Student: The target is the bacterial flagellar basal-body rod protein FlgC, and the starting design is an 85-residue minibinder.

Target sequence: MRIGSLADAMRYSATGLTAERSRMDVISTNLANANSIARKGEEGYRRRLVSLTSTESGVAIESIKPDMKTAFQEKYEPGHDYANDRGYITMSNIDPISEMVDMIGASRAYEANIAAFNTAKGMQNSALQIGKA

Starting binder sequence: MNLLEIIEEIKKEMIENFSKNAKKFGIKKEDYKKEIEDFEKSFEKIYKKIKESEGEDKIENLKELAKLFTSIFDVEEEIISKHLQ

Predicted complex (target, then binder):
């Protein structure tokens, strides 16, 4: 048995907790900008996409990048100052339903990391007690 | 699934997972019952606001909900950590 393997498991799980917490923060930021309205002639606010990566040392955020594939939402608001010549305003490309679905995934990953971290911590504590005997 | 159904599913899964983890570590229900009840009460208040609001107000309420969901993890971590000490 490799010395420190339980400590490695705890570190790995801890990085997962940090990464998924950051993912939840990005989801919250996307939600906060979902109804933003672009000034006339400008692009809407783009949804931020989080990519995570797994390494031997743990889970890390690989990137946080704007979503360049999803089209902006448009809404018919002809009286709005930012409406174009056809009466449409340009909104973000953020769908609140999609953000809440992403929250489900982040929540499940977070719970798994809580369980893994505390299992490893409990096993480490038990091993230390046995070693003292 | 619509937005409200998704929100209800998240709440349900969070409580189930909280309870599962607590049980796994030998924590009795009475030791976290109040925390779950407080979470459910807060959820119901925000859920009602989401249901009754539109536009920017609905988005602000969704942001508030996301904060609540994140905060219950802090409660869970604290309860489990204290038990393992």
């Amino acid at each position: 048995m490799r010395i420190g393997s339980l400590a490695d498991a705890m570190r790995y799980s801890a990085t997962g907790l940090t990464a998924e917490r950051s993912r939840m923060d990005v989801i919250s930021t996307n939600l906060a900008n979902a109804n933003s309205i672009a000034r006339k002639g400008e692009e809407g606010y783009r949804r931020r996409l989080v990519s995570l990566t797994s390494t031997e040392s743990g889970v890390a955020i690989e990137s946080i990048k704007p979503d360049m594939k999803t089209a902006f939402q448009e809404k018919y608001e002809p009286g709005h100052d930012y409406a174009n010549d056809r009466g449409y305003i340009t909104m973000s490309n953020i769908d609140p339903i999609s953000e809440m679905v992403d929250m489900i995934g982040a929540s499940r990953a977070y719970e798994a990391n809580i369980a893994a971290f505390n299992t490893a911590k409990g096993m480490q504590n038990s091993a230390l007690q046995i070693g003292k005997a | 699934m619509n937005l409200l159904e998704i929100i209800e599913e998240i709440k349900k899964e969070m409580i189930e997972n909280f309870s599962k983890n607590a049980k796994k570590f030998g924590i009795k229900k009475e030791d976290y019952k109040k925390e779950i009840e407080d979470f459910e009460k807060s959820f119901e208040k925000i859920y009602k606001k989401i249901k009754e609001s539109e536009g920017e107000d609905k988005i602000e309420n969704l942001k508030e909900l996301a904060k609540l969901f994140t905060s219950i993890f802090d409660v869970e971590e604290e309860i489990i950590s204290k038990h393992l000490q």

How does this design sit on FlgC?

Tutor: Every structure and binding outcome discussed here is computed rather than measured. The binder lays helices 1 and 3 against a helical face of the target. On helix 1, Leu3, Ile6 and Ile10 cover a hydrophobic patch formed by target Ile97, Met100, Val101, Met103 and Ile104. Farther along, binder Glu13 forms a salt bridge with target Arg108, and Asn17, Asn21, Lys24 and Phe25 of the binder follow the target surface from Glu111 to Thr119.

Helix 3 runs from Ile59, beside target Ala32, to Leu84, beside target Asn118. Midway, binder Phe73 rests among target Met24, Ser107, Tyr110 and Glu111, while binder Asp74 and Glu77 pair with target Arg21.

Student: With that as the baseline, what happens with Phe25Asn in binder helix 1?

Tutor: The phenylalanine lies against target Asn118 and Thr119. The variant is far less likely to bind, by the model, and cannot be placed reliably on the target. Asparagine is smaller and more polar, so it probably cannot replace the broad packing surface of the ring.

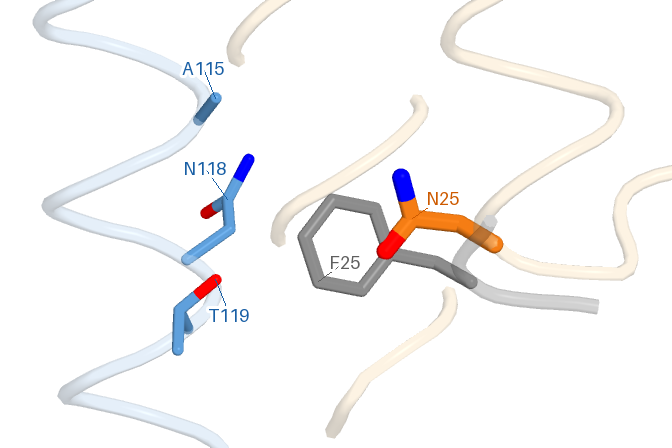
Phe25Asn is shown with the old side chain in gray, the new one in orange, and target Ala115, Asn118 and Thr119 in blue. In every panel, a dashed line is a polar contact in that particular model; the text goes by what most predictions agree on, which may be fewer bonds.

Student: What about Glu77Lys in helix 3?

Tutor: Besides its salt bridge with target Arg21, Glu77 touches target Tyr110 and hydrogen-bonds to it. By the score, this variant is far inferior, and no dependable binding arrangement emerges. Reversing the charge would put a positive group beside the arginine, presumably turning attraction into repulsion.

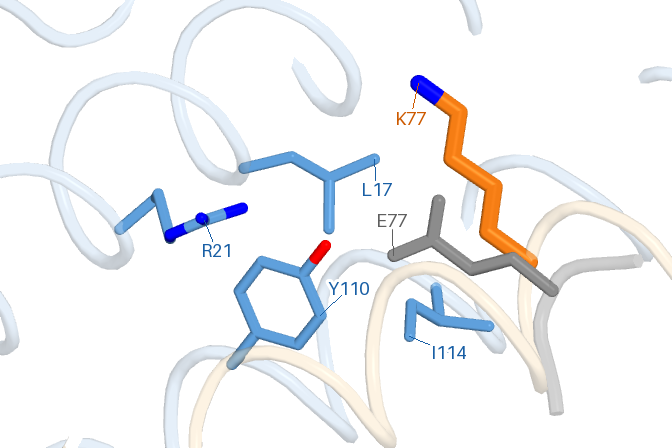
Glu77Lys is shown with target Leu17, Arg21, Tyr110 and Ile114.

Student: How does Thr70Ile fare?

Tutor: Thr70, in helix 3, rests against target Arg21. The isoleucine variant is superior by the score and becomes the baseline. It keeps the arginine contact and also reaches target Met24. Both residues branch at the beta carbon, but isoleucine replaces the hydroxyl with a larger hydrocarbon group, which likely suits the methionine and the nonpolar stem of the arginine.

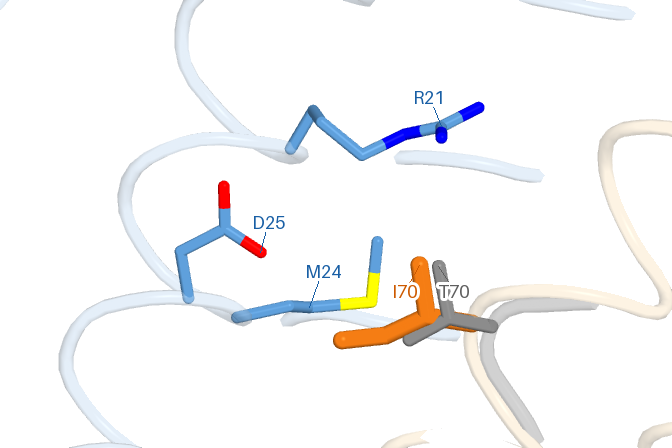
Thr70Ile appears beside target Arg21, Met24 and Asp25.

Student: With Ile70 carried forward, what does Ile80Val do?

Tutor: Ile80 sits late in helix 3, against target Asn118. Binding becomes much less likely, by the model, and the binder's position is too uncertain to read contacts from. Valine is only one carbon smaller, which suggests that this site depends on reach as well as hydrophobicity.

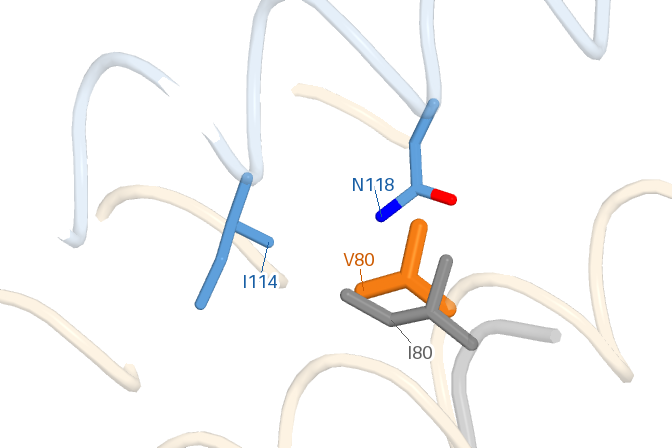
Ile80Val is drawn with target Ile114 and Asn118.

Student: And Asn17Leu in binder helix 1?

Tutor: That asparagine touches target Glu111. The variant is inferior by the score. Leucine touches the same glutamate, so the contacts alone do not explain the drop. One possibility is that a polar amide is a better neighbor for a carboxylate than a hydrocarbon is.

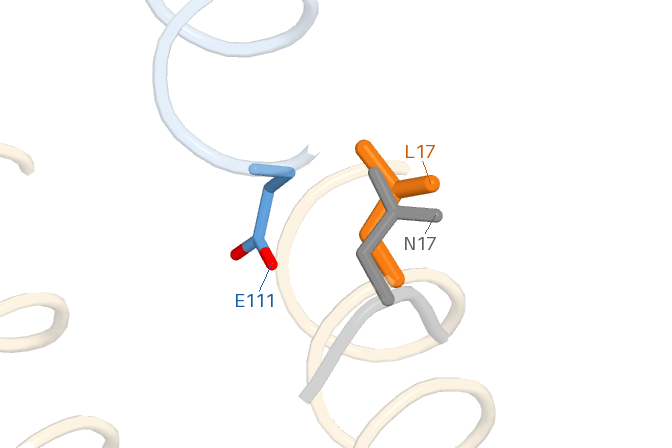
Asn17Leu is shown next to target Glu111.

Student: What comes of Phe73Ala?

Tutor: In this baseline, the ring projects from the middle of helix 3 onto target Met24, Ser107 and Tyr110. The alanine variant is far inferior by the score. Of those partners it keeps only Tyr110, and binder Glu77 also loses its links to target Arg21 and Tyr110. New contacts appear elsewhere, from binder Glu56 to target Asn35 and from binder Leu62 to target Met100, but do not compensate. The ring seems both to fill space and to keep its neighbors seated.

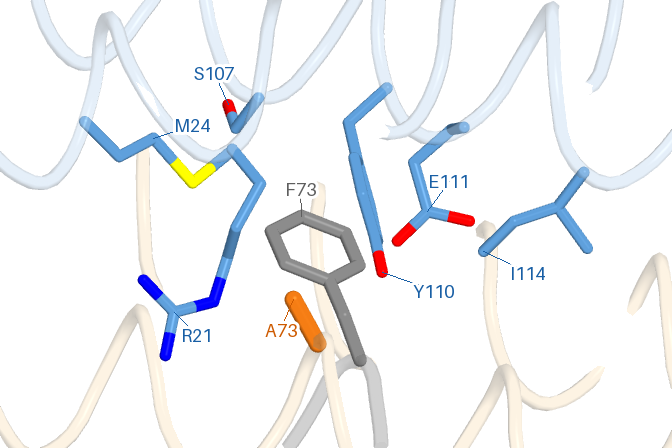
Phe73Ala is shown among target Arg21, Met24, Ser107, Tyr110, Glu111 and Ile114.

Student: How about Leu62Phe?

Tutor: Leu62, early in helix 3, contacts target Leu31 in the baseline. By the model, the variant is much less likely to bind, and it has no trustworthy placement. A rigid aromatic ring may be too bulky or poorly shaped for the space that leucine occupies.

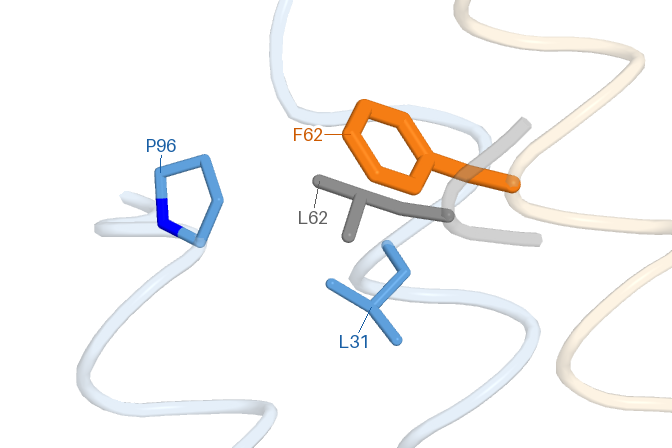
Leu62Phe appears with target Leu31 and Pro96.

Student: What is the effect of Lys24Val in helix 1?

Tutor: Binder Lys24 hydrogen-bonds to target Thr119. This mutation leaves the design far inferior by the score. Valine makes no consistent contact with FlgC. It is short and has no side-chain donor, so the loss of reach and hydrogen bonding is a likely cause.

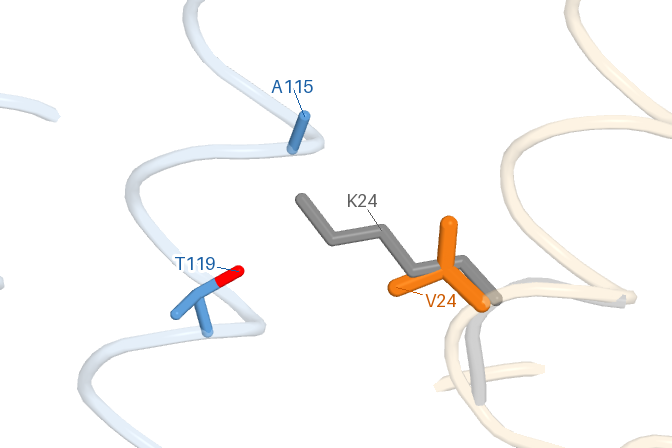
Lys24Val is drawn near target Ala115 and Thr119.

Student: What does Phe25Asn do now that the baseline carries Ile70?

Tutor: The binder's ring still lies on target Asn118 and Thr119. Once again the variant is far less likely to bind, by the model. The new asparagine only grazes target Asn118, and the salt bridge from binder Glu77 to target Arg21 disappears. Packing at this end of helix 1 may therefore help hold helix 3 in position too.

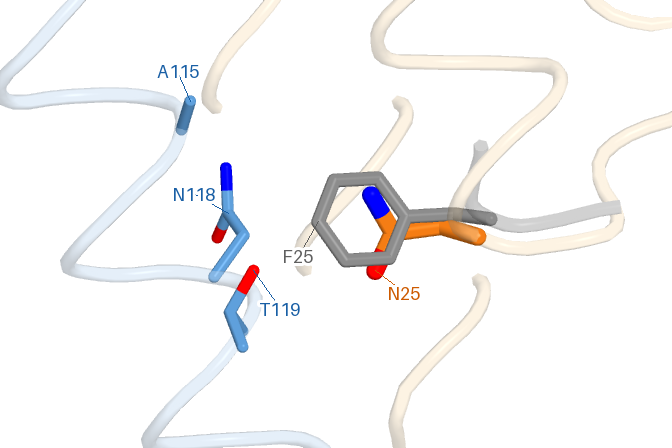
Phe25Asn is shown alongside target Ala115, Asn118 and Thr119.

Student: And Ser81Thr?

Tutor: Ser81, near the end of helix 3, just brushes target Lys121. By the score, the threonine variant is inferior. It has no lasting contact with the target, though so faint an original contact explains little. Threonine's beta branch is less favorable in a helix, which could contribute.

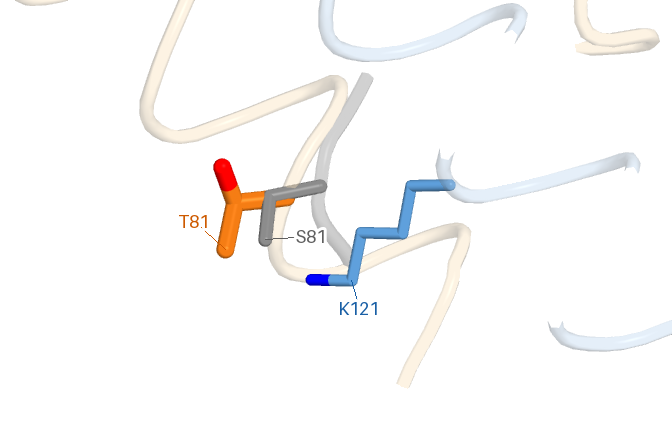
Ser81Thr appears with target Lys121.

Student: How does Glu77Leu turn out?

Tutor: In this baseline, Glu77 pairs with target Arg21, hydrogen-bonds to target Tyr110, and leans on both that tyrosine and target Ile114. The variant is less likely to bind, by the model. Leucine contacts target Leu17 and Phe117 instead. That hydrophobic packing, with no positive charge introduced, may explain why the penalty is milder than with lysine, but it apparently cannot replace the carboxylate's interactions.

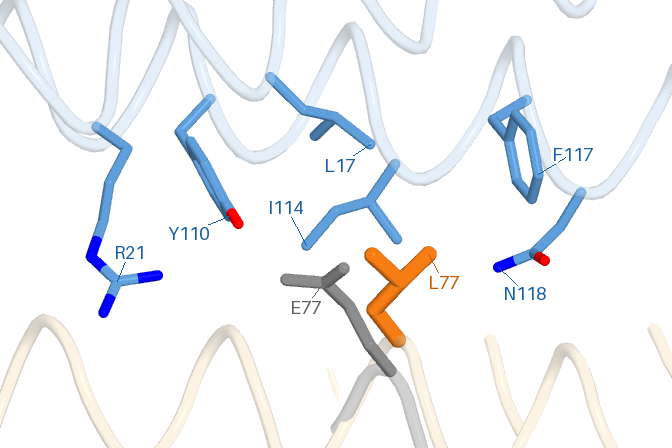
Glu77Leu is shown among target Leu17, Arg21, Tyr110, Ile114, Phe117 and Asn118.

Student: What about Phe73His?

Tutor: The phenylalanine sits against target Met24, Ser107 and Tyr110. The variant is about level by the score, so the baseline keeps Phe73. Histidine retains those partners, touches target Glu111, and hydrogen-bonds to target Ser107 and Glu111. Set beside alanine, this suggests that a ring filling the site is what matters. The new hydrogen bonds may only repay the cost of burying a more polar group.

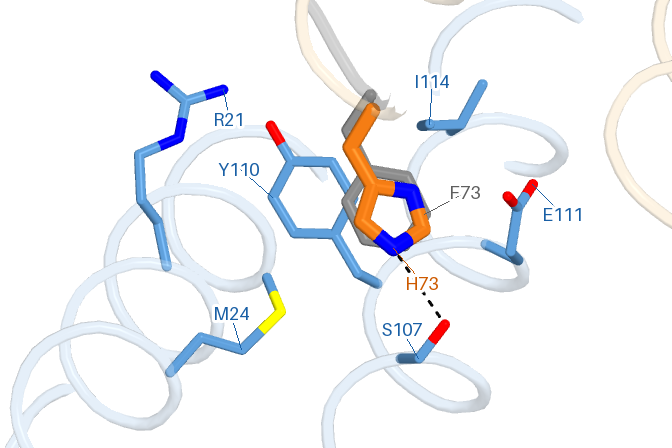
Phe73His is drawn with target Arg21, Met24, Ser107, Tyr110, Glu111 and Ile114.

Student: What happens with Glu13Gln in helix 1?

Tutor: Glu13 makes the salt bridge to target Arg108. By the model, binding is far less likely with glutamine, which only skims the arginine. The two side chains are nearly the same size, so the negative charge is probably what this position supplies.

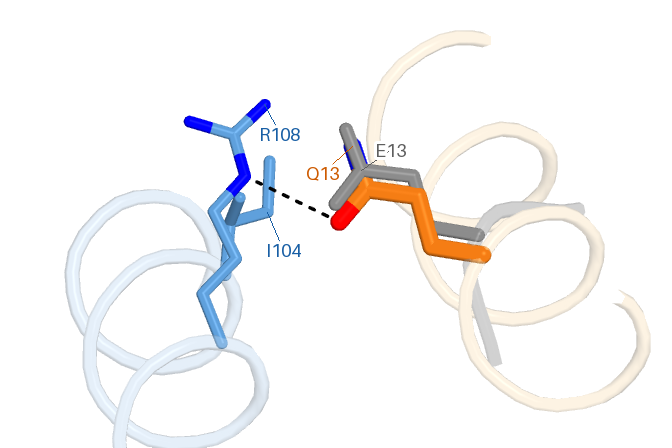
Glu13Gln is shown near target Ile104 and Arg108.

Student: And Lys63Val in helix 3?

Tutor: Lys63 touches target Ala32. This variant is far superior by the score, and the baseline now carries both Val63 and Ile70. Valine contacts target Leu31 as well as Ala32, and binder Phe73 gains a contact with target Ile114. A compact hydrophobic side chain probably matches this nonpolar spot better than a flexible, charged one, and it may let the helix settle more closely.

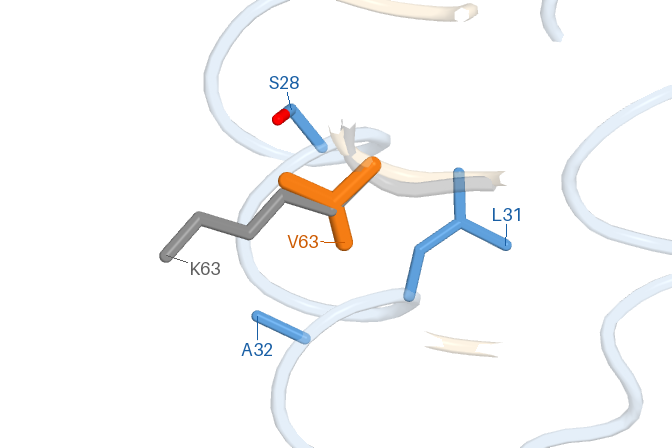
Lys63Val appears beside target Ser28, Leu31 and Ala32.

Student: How does Phe73Ala fare on this baseline?

Tutor: The ring now touches target Met24, Ser107, Tyr110, Glu111 and Ile114. The variant is inferior by the score, though less severely than before. Alanine again keeps only target Tyr110. Binder Glu77 loses its salt bridge and hydrogen bond, and binder Leu84 leaves target Lys121. Meanwhile, binder Met14, Phe25 and Asp74 gain packing against target Ser107, Ala115 and Arg21, respectively. Val63 may cushion the loss, but the center of the interface still seems to need a ring.

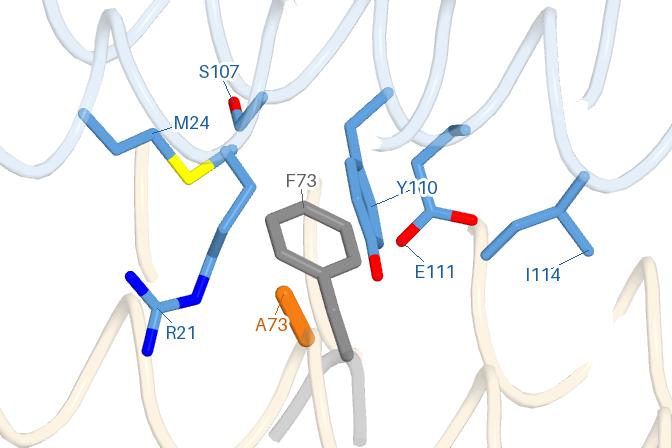
Phe73Ala is drawn amid target Arg21, Met24, Ser107, Tyr110, Glu111 and Ile114.

Student: And Glu77Lys on the same baseline?

Tutor: Glu77 still has its salt bridge to target Arg21, its hydrogen bond to target Tyr110, and its packing against target Tyr110 and Ile114. The variant is much less likely to bind, by the model. Lysine touches only target Leu17, and binder Phe73 loses target Ile114. All the substitutions at this position point toward a preference for an acid beside the arginine.

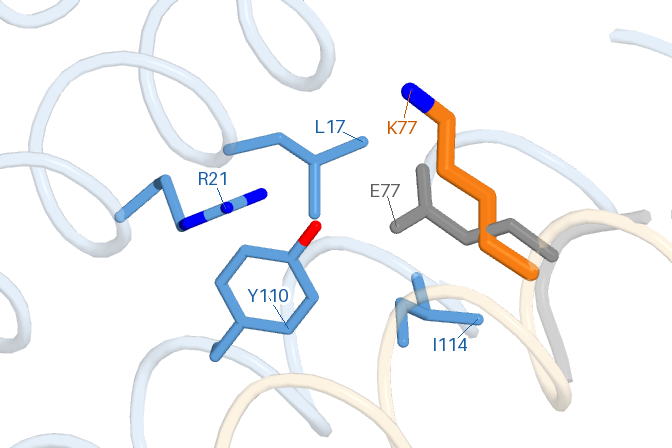
Glu77Lys appears among target Leu17, Arg21, Tyr110 and Ile114.

Student: What does Ile59Trp do?

Tutor: Ile59, at the start of helix 3, nestles against target Ala32, Pro96 and the loop residue Asn35. By the score, the variant is far inferior. Tryptophan keeps target Asn35 and Pro96 and trades Ala32 for Leu31 and Ala34. Elsewhere, binder Ile6, Phe69 and Phe73 lose their contacts with target Val101, Met100 and Ile114, respectively. The large indole may shift the binder and loosen its packing farther along.

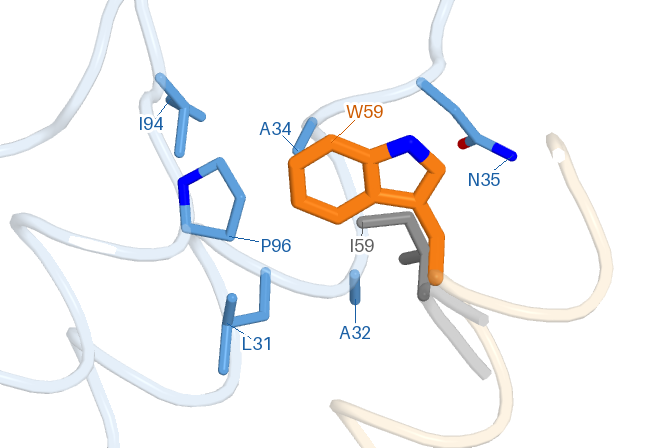
Ile59Trp is shown with target Leu31, Ala32, Ala34, Asn35, Ile94 and Pro96.

Student: Which design comes out best overall?

Tutor: It is the one carrying Lys63Val and Thr70Ile. It is far superior to the starting design by the score, and its interface is predicted with confidence.

Final binder sequence: MNLLEIIEEIKKEMIENFSKNAKKFGIKKEDYKKEIEDFEKSFEKIYKKIKESEGEDKIENLVELAKLFISIFDVEEEIISKHLQ

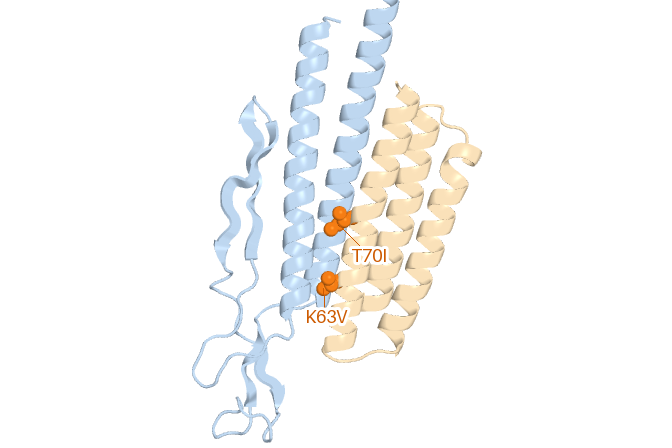
The whole final complex is shown with the target in pale blue, the binder in pale orange, and the side chains changed by Lys63Val and Thr70Ile as orange spheres.

Student: So what does FlgC want from a binder?

Tutor: The predictions favor hydrophobic side chains of carefully matched size along helix 3. Binder Val63 suits target Leu31 and Ala32, and binder Ile70 suits target Arg21 and Met24. The binder's Ile59, Leu62 and Ile80 fare better than the replacements tried, and position 73 calls for a ring, with phenylalanine and histidine about equal. On helix 1, Phe25 provides the favored cover for target Asn118 and Thr119. Binder Leu3, Ile6 and Ile10 cover the patch around target Met100, although no variant tests them.

The predictions also favor specific polar partners: binder Glu13 for target Arg108, binder Glu77 for target Arg21 and Tyr110, binder Lys24 for target Thr119, and binder Asn17 beside target Glu111. They disfavor removing those charges, reversing the one at 77, or making position 17 hydrophobic. They likewise count against bulky aromatics at binder positions 59 and 62, small side chains at 25 and 73, valine at 80, and threonine in place of Ser81.